Q: The target is a PqqD family protein from Flavobacterium: MKFKITVPAGYQVKNYGNDNLDINVILENKEIFFATLFTTNNIKMLLERDESAFFWAHTMVILKDLKKETIKKFVQEAIDSESLEAIFYKIGNLGQTKGYPSKFEKITDFSNKSE

The starting binder is a nanobody, numbered sequentially along its chain: EVQLVESGGGLVQPGGSLRLSCAASGRPLSRYSMAWFRQAPGQEREFVAGITSYSNSPLYADSVRGRFTNSRDNSKNTLYLQMNSLRAEDTAVYYCAAGSGFRSPFLRFDENYAYWGQGTLVTVSS

Folding the sequences together gives this model.
């Protein structure tokens, strides 16, 4: 299954070892899936910032780092193991979901951009 | 319950600047996704800027990116919108909104926010 990854417009990862990133996984069949990727250092920083005993986010995934290679490997693994719907939240479909492009071929894949 | 009160609106010339404030009471802002929306007469309310509880990188509408800066001061429980290089098309009532438990793709959709301020008018004219 072909897929592309998108991120919020204008967002750039500033520290691959200490950041979080919202991603969409968009399948060639037009399905749109969402997750937020965190590093462990970023979760620690957020707990300290908020002086909180707990942290949560919807559809949360922890990665070693937020390099594009790591993100792509994770998404490919989720697809290959048929785990996408268990890990990600399905937002909807291209052409039917406000705020998303209508056509798969017009989407620029974040995971293939030069860093 | 969260109560939101906007301030800082006014009349400004094109190219000028304003800073809007959204003071929250009842609960800490750090636990909410927050956004600014605006509505000009005869137009639908439009998303301006938003930020989730866990991010320091706000999402901006294309029309304001590079000119507006959305920021949060948790110690004052206040959300700010610094508006620079203002244009006539920025004239609108600006609303602060807060919601919990939704994801960043939904920051731009006004139906996802449970709490709204009364709005503050920004007029940009020569």
């Amino acid at each position: 299954m072909k897929f592309k990854i998108t991120v919020p417009a204008g967002y750039q990862v500033k520290n691959y070892g200490n950041d979080n990133l919202d991603i969409n996984v968009i399948l060639e069949n037009k399905e749109i899936f969402f997750a937020t990727l965190f590093t462990t250092n970023n979760i620690k920083m957020l707990l300290e910032r908020d002086e909180s005993a707990f942290f949560w986010a919807h559809t949360m995934v922890i990665l070693k780092d937020l390099k594009k290679e790591t993100i792509k490997k994770f998404v490919q693994e989720a697809i290959d193991s048929e785990s996408l719907e268990a890990i990600f939240y399905k937002i909807g479909n291209l052409g039917q979901t406000k705020g998303y492009p209508s056509k798969f071929e017009k989407i620029t894949d974040f995971s293939n951009k030069s860093e | 319950e969260v109560q939101l009160v906007e301030s800082g609106g006014g009349l400004v010339q094109p190219g000028g600047s304003l800073r809007l404030s959204c003071a929250a009471s009842g609960r800490p802002l750090s636990r909410y996704s927050m956004a600014w929306f605006r509505q000009a007469p005869g137009q639908e309310r439009e998303f301006v800027a938003g930020i989730t509880s866990y991010s320091n990188s706000p999402l901006y509408a294309d029309s304001v990116r590079g000119r507006f800066t959305n920021s949060r001061d948790n110690s004052k429980n206040t959300l700010y919108l610094q508006m620079n290089s203002l244009r006539a098309e920025d004239t609108a009532v600006y609303y602060c909104a807060a919601g919990s438990g939704f994801r960043s793709p939904f920051l731009r959709f006004d139906e996802n926010y449970a709490y709204w301020g009364q709005g503050t008018l920004v007029t940009v004219s020569s």

Where do they meet?

A: The target offers strand residues N20, D22, F34, T36 and F38, helix residues L46, R49 and D50, and loops bearing Y11, D19 and H58. The binder approaches mainly with CDR2 and CDR3. All structures and outcomes here are computed by a prediction model, not measured.

Q: The first step is R31I with Y54W. Binder R31 in CDR1 grazes target S52 and F54. Binder Y54 in CDR2 hydrogen-bonds to target N20, D22 and T36 and lies against T36, F38, F55 and A57. My colleague expects poorer binding. Is that so?

A: Yes, predicted binding is poorer, with no reliable pose. Tryptophan may be too bulky, though R31I could also contribute.

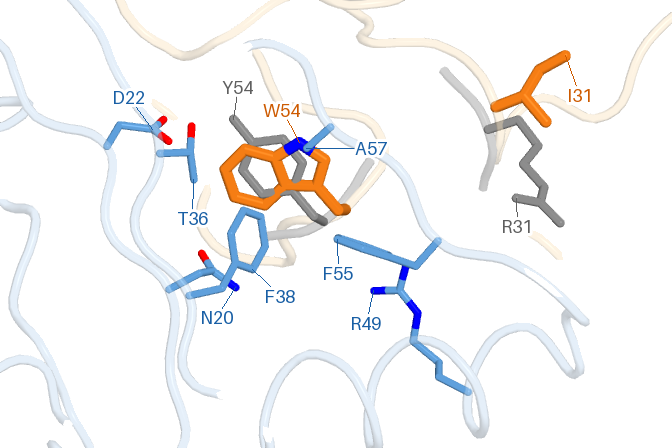
Y54W and R31I near target N20, F38 and R49, with old side chains gray, new ones orange and target residues blue. Here and below, any dashes link polar atoms that lie close in one sampled model; the discussion ignores those that don't recur across predictions.

Q: Next come S57R in CDR2, and S104I and F109Y in CDR3. The old residues, respectively, touch target Y11, hydrogen-bond to D22 and brush K98. Is this worth pursuing?

A: Not for binding, which is predicted to be about unchanged. The pose is uncertain, so offsetting effects cannot be excluded.

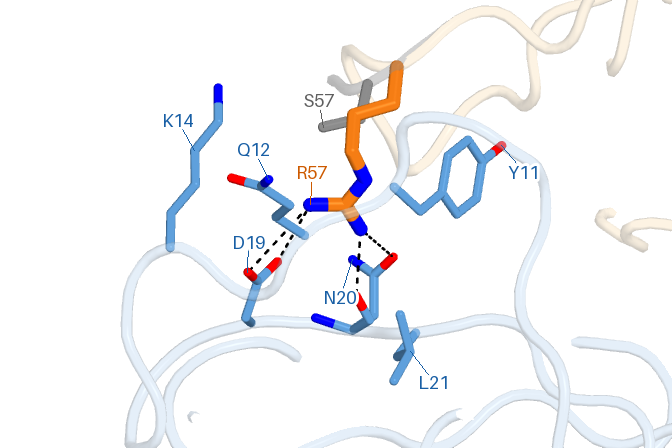
S57R near target Y11, D19 and N20.

Q: Consider G101F, P105R and F109L in CDR3. Binder G101 bonds through its backbone to target H58, P105 rests on F34 and I91, and F109 grazes K98. Stronger or weaker?

A: Weaker, the model suggests, without settling on a pose. Charged arginine may suit that nonpolar patch less than proline does.

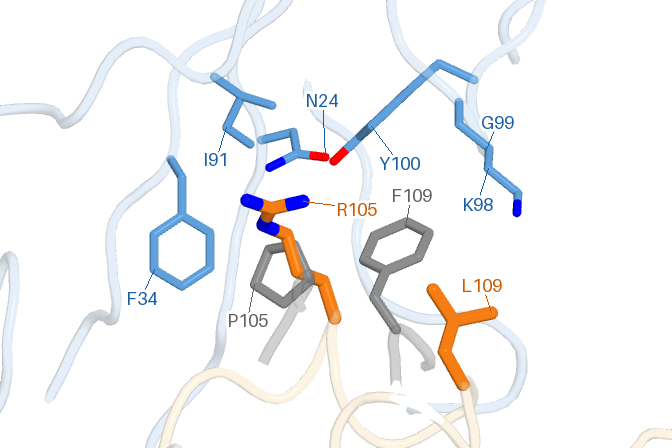
P105R and F109L near target F34, I91 and K98.

Q: Does Y54W with S104P sacrifice strength? Both original side chains hydrogen-bond to target D22.

A: Yes, predicted strength drops. No dependable pose emerges, but proline has neither a hydroxyl nor a backbone NH to offer an aspartate.

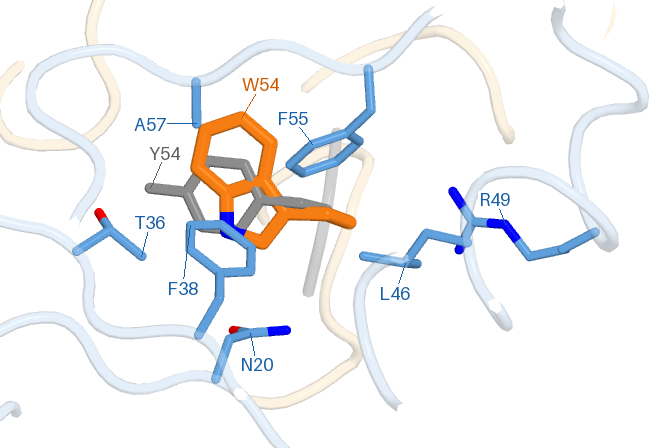
Y54W near target T36, F38 and L46.

Q: Take S30L, Y54F and L59F. Binder S30 in CDR1 skims target R49 and D50, Y54 lies against F38, and L59 in CDR2 has no steady partner. Tighter or looser?

A: Looser, by prediction, and the placement is unclear. Phenylalanine keeps tyrosine's bulk without its hydroxyl, which may be a poor trade.

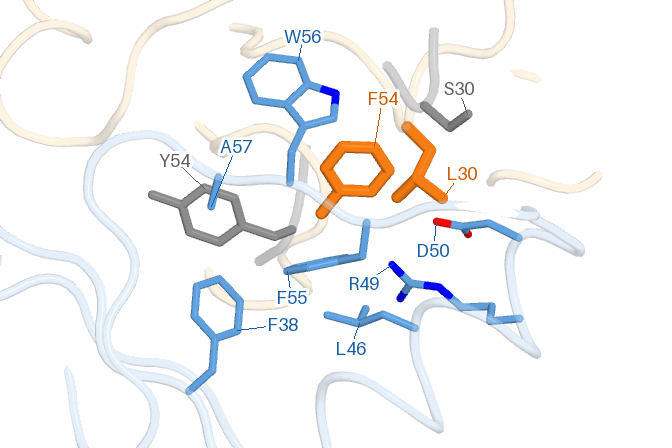
Y54F and S30L near target F38, R49 and D50.

Q: S30T, S53L and Y54K alter two of those positions, plus binder S53 in CDR2, whose backbone bonds to target R49. Is my colleague justified in expecting poorer binding?

A: Yes, the prediction agrees. There is no trustworthy pose, though burying lysine beside target F38 would plausibly be costly.

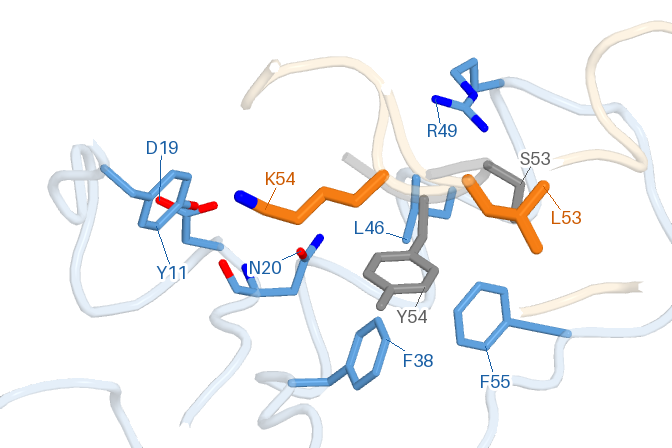
Y54K and S53L, laid onto the earlier pose, near target N20, F38 and R49.

Q: S30T, R31I and Y54R change the light CDR1 contacts and the tyrosine against target F38. Worth pursuing?

A: No, modelled binding is worse, with the pose unresolved. Arginine may likewise bring charge into a largely nonpolar spot.

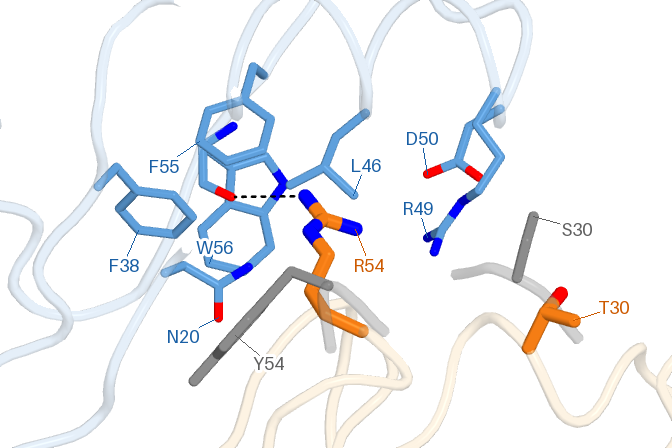
Y54R and S30T near target F38, L46 and R49.

Q: Y54S and P105N replace the rings resting on target F38 and F34. A stronger or weaker candidate?

A: Weaker, as computed. No pose is convincing, but small polar residues would probably cover both patches poorly.

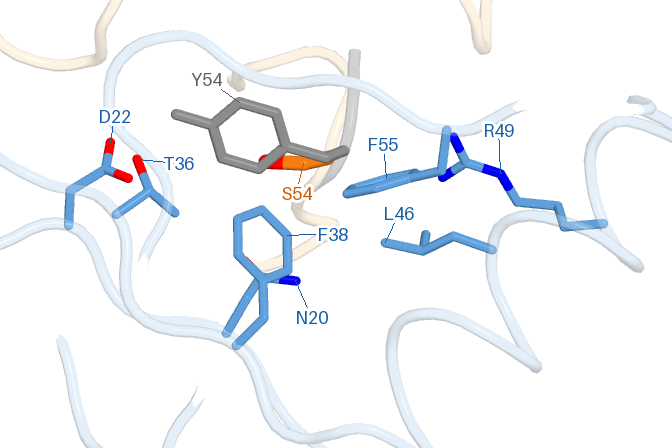
Y54S near target D22, T36 and F38.

Q: Now Y54L, S57R and R103M. Binder Y54 lies against target F38 and S57 against Y11. R103 in CDR3 contacts F34, H58 and Y89 and hydrogen-bonds to H58 and T59. Is strength sacrificed?

A: No, predicted strength improves, making this the running best. L54 keeps the backbone bond to target N20 and packs against F38 and F55. R57 adds a salt bridge to D19 and a bond to N20's backbone, while M103 retains the packing without the hydrogen bonds. Binder S30 and R31 also engage target R49 and D50. Flexible nonpolar side chains may fit these aromatic surfaces better, but no mutation is isolated.

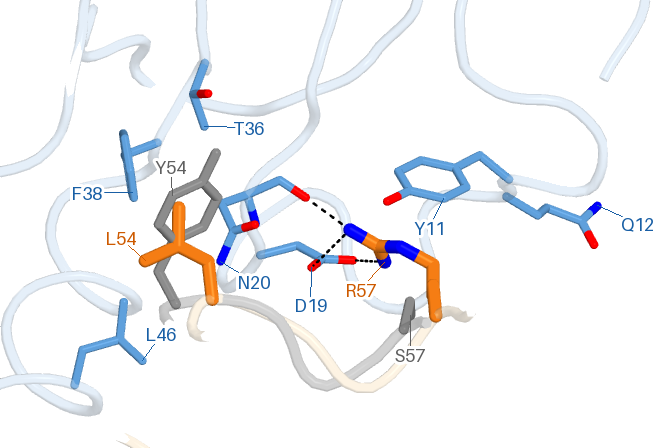
Y54L and S57R near target Y11, D19 and F38.

Q: From there, take S30E, R57T and F106E. Binder S30 bonds to target R49 and D50, R57 pairs with D19, and F106 in CDR3 covers Y89 and I91. Tighter or looser?

A: Far looser in the prediction, with no reliable pose to show which change matters.

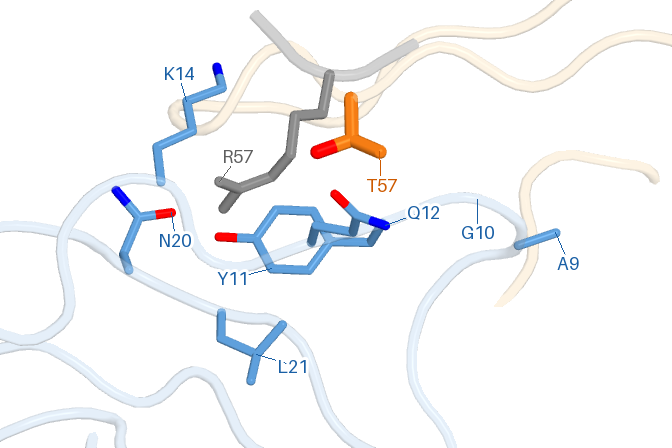
R57T near target G10, Y11 and N20.

Q: R57N and F106I again replace the partners of target D19 and Y89. My colleague expects poorer binding. Do you?

A: Yes, predicted binding is much poorer. Asparagine cannot form the salt bridge, but with two changes and an uncertain pose, the cause stays open.

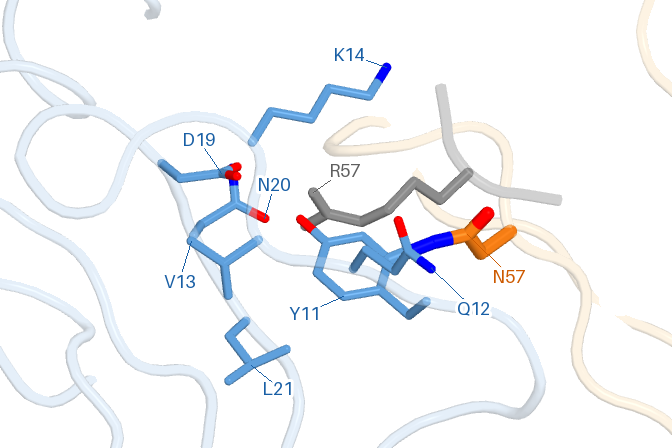
R57N near target Y11, D19 and N20.

Q: Is S30R with S104L worth pursuing? The serines bond to target R49 and D50, and to D22, respectively.

A: No, it is computed to bind far worse, without a credible pose. Arginine might repel target R49, and leucine lacks a hydroxyl for D22.

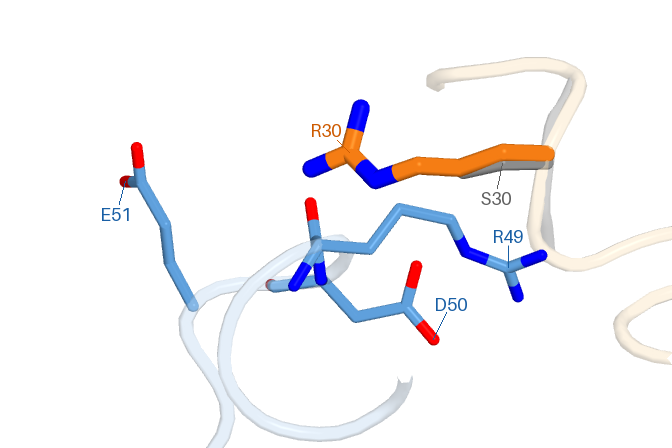
S30R, laid onto the earlier pose, near target R49, D50 and E51.

Q: R57T with R108Y changes the partner of target D19 and a CDR3 residue lacking steady contacts. Stronger or weaker?

A: Stronger, the model indicates, and both carry forward. T57 sits against target G10 and Y11, and Y108 reaches G99, Y100 and P101. Binder L54 gains target L46 and S104 adds a backbone bond to D22, while M103 and F106 lose some packing. The new contacts may outweigh the lost salt bridge, which is evidently dispensable here.

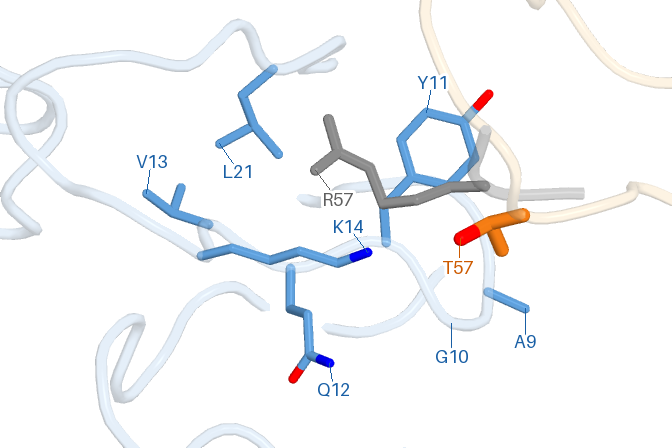
R57T near target A9, G10 and Y11.

Q: In CDR2, binder T52 only brushes target Y11, and N56 has no steady partner. Does T52S with N56S sacrifice strength?

A: Yes, a great deal of predicted strength. S52 has no stable contact and S56 grazes target K14. Binder R65 gains target A9, but S55 loses Y11, T57 loses G10, and S104 loses its backbone bond to D22. The original pair may hold the loop in shape.

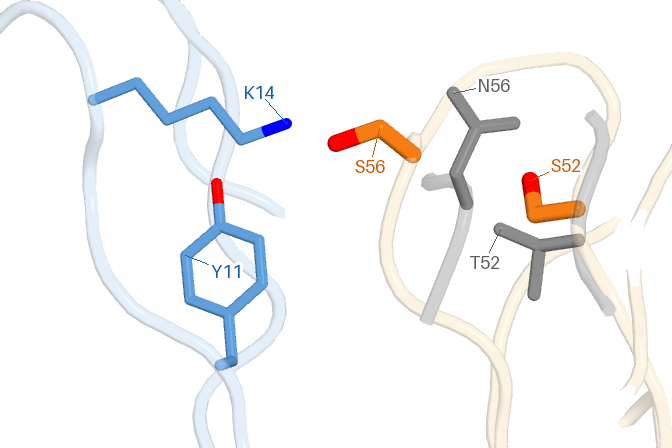
N56S and T52S near target Y11 and K14.

Q: Next are S30E, S55K and G101R. Binder S30 bonds to target R49, S55 in CDR2 touches Y11, and G101 skims W56 and H58. Tighter or looser?

A: Tighter, by prediction, so this becomes the running best. K55 packs against target Y11 and N20, bonds to the backbones of Q12 and N20, and forms a salt bridge with D19. E30 keeps the R49 contacts, R101 only grazes H58, and binder R31 pairs with target E51. Lysine's reach and charge look useful, though three residues change together.

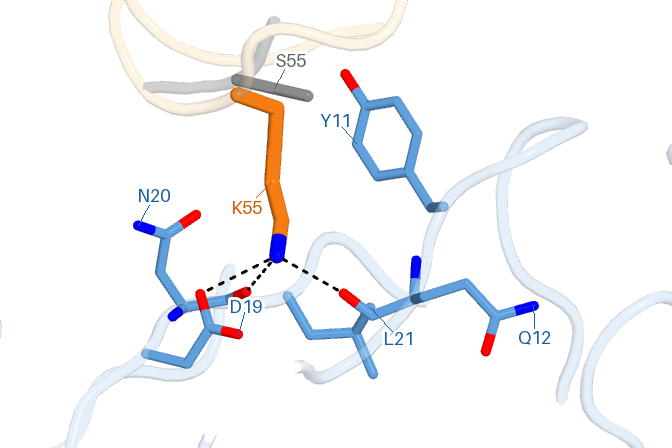
S55K near target Y11, Q12, D19 and N20.

Q: K55S and P105S replace that lysine and the proline on target F34, I91 and Y100. Poorer binding, as my colleague thinks?

A: Yes, far poorer in the model. S55 merely brushes target Y11, and S105 keeps only F34. Binder R101 pairs with target D50 but approaches the like-charged R49. Losing both the polar network and nonpolar packing probably explains the drop.

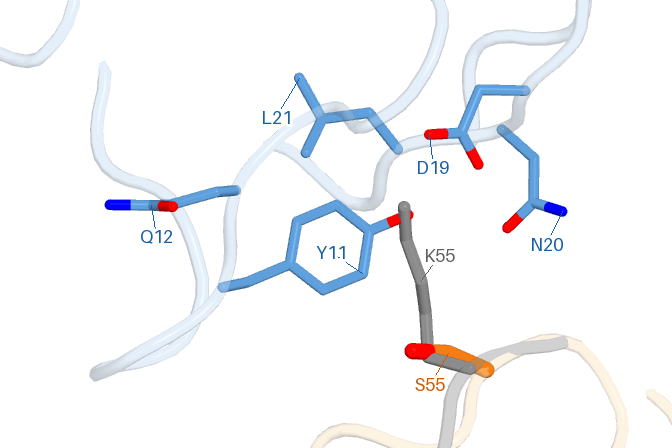
K55S near target Y11, D19 and N20.

Q: What about L54V with K55S? Binder L54 contacts target N20, F38 and L46, and K55 pairs with D19. Worth pursuing?

A: No, predicted binding is worse. The shorter V54 keeps N20 and L46 but misses F38, and S55 again loses the lysine's bonds. Both variants with K55S decline, which supports lysine without isolating it.

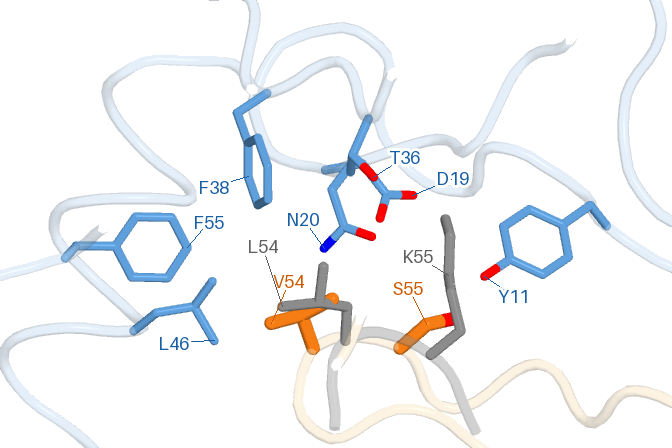
L54V and K55S near target D19, N20, F38 and L46.

Q: Consider L29I with F106E. Binder L29 in CDR1 has no steady contact, and F106 now leans on target H58. Stronger or weaker?

A: Stronger, according to the prediction, and both are kept. Neither new residue touches the target steadily, and binder R31 loses a bond to target D50's backbone, so contacts do not explain the gain.

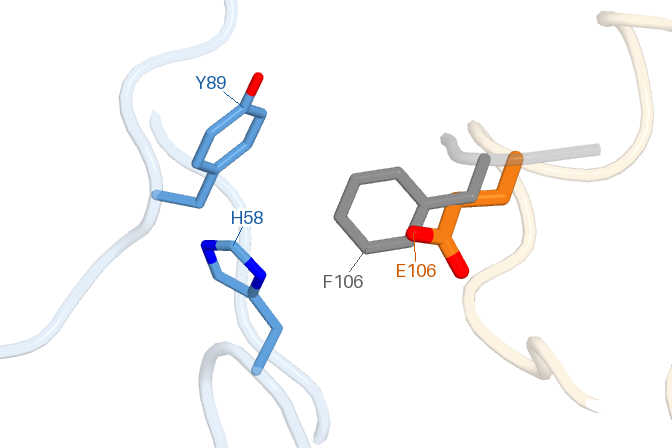
F106E near target H58 and Y89.

Q: Which design is best overall?

A: That one, predicted to bind far better than the start, with a moderately confident interface: EVQLVESGGGLVQPGGSLRLSCAASGRPIERYSMAWFRQAPGQEREFVAGITSLKNTPLYADSVRGRFTNSRDNSKNTLYLQMNSLRAEDTAVYYCAAGSRFMSPELYFDENYAYWGQGTLVTVSS

It carries L29I, S30E, Y54L, S55K, S57T, G101R, R103M, F106E and R108Y. S30E, threonine at 57 and F106E fare badly together in an earlier step, so context matters.

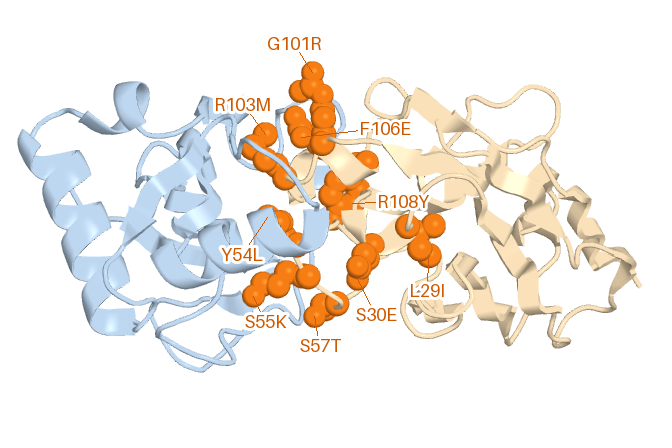
The final complex, target pale blue and binder pale orange, with side chains that differ from the start as orange spheres.

Q: What does this target want from a binder?

A: The predictions favor leucine at binder position 54 against target F38 and L46, and lysine at 55 reaching D19 and the Q12 and N20 backbones. Binder T57 and L59 cover target Y11. In CDR3, they favor nonpolar M103 and P105 around target F34, with S104 hydrogen-bonding to D22. Binder E30 and S53 hold target R49 through backbone bonds, while R31 pairs with E51.

They disfavor combinations that put bulky, charged or shorter residues at binder 54, polar residues at 105, or serine back at 55, and those that trim T52 and N56 together. These preferences come from grouped mutations, so each remains an inference.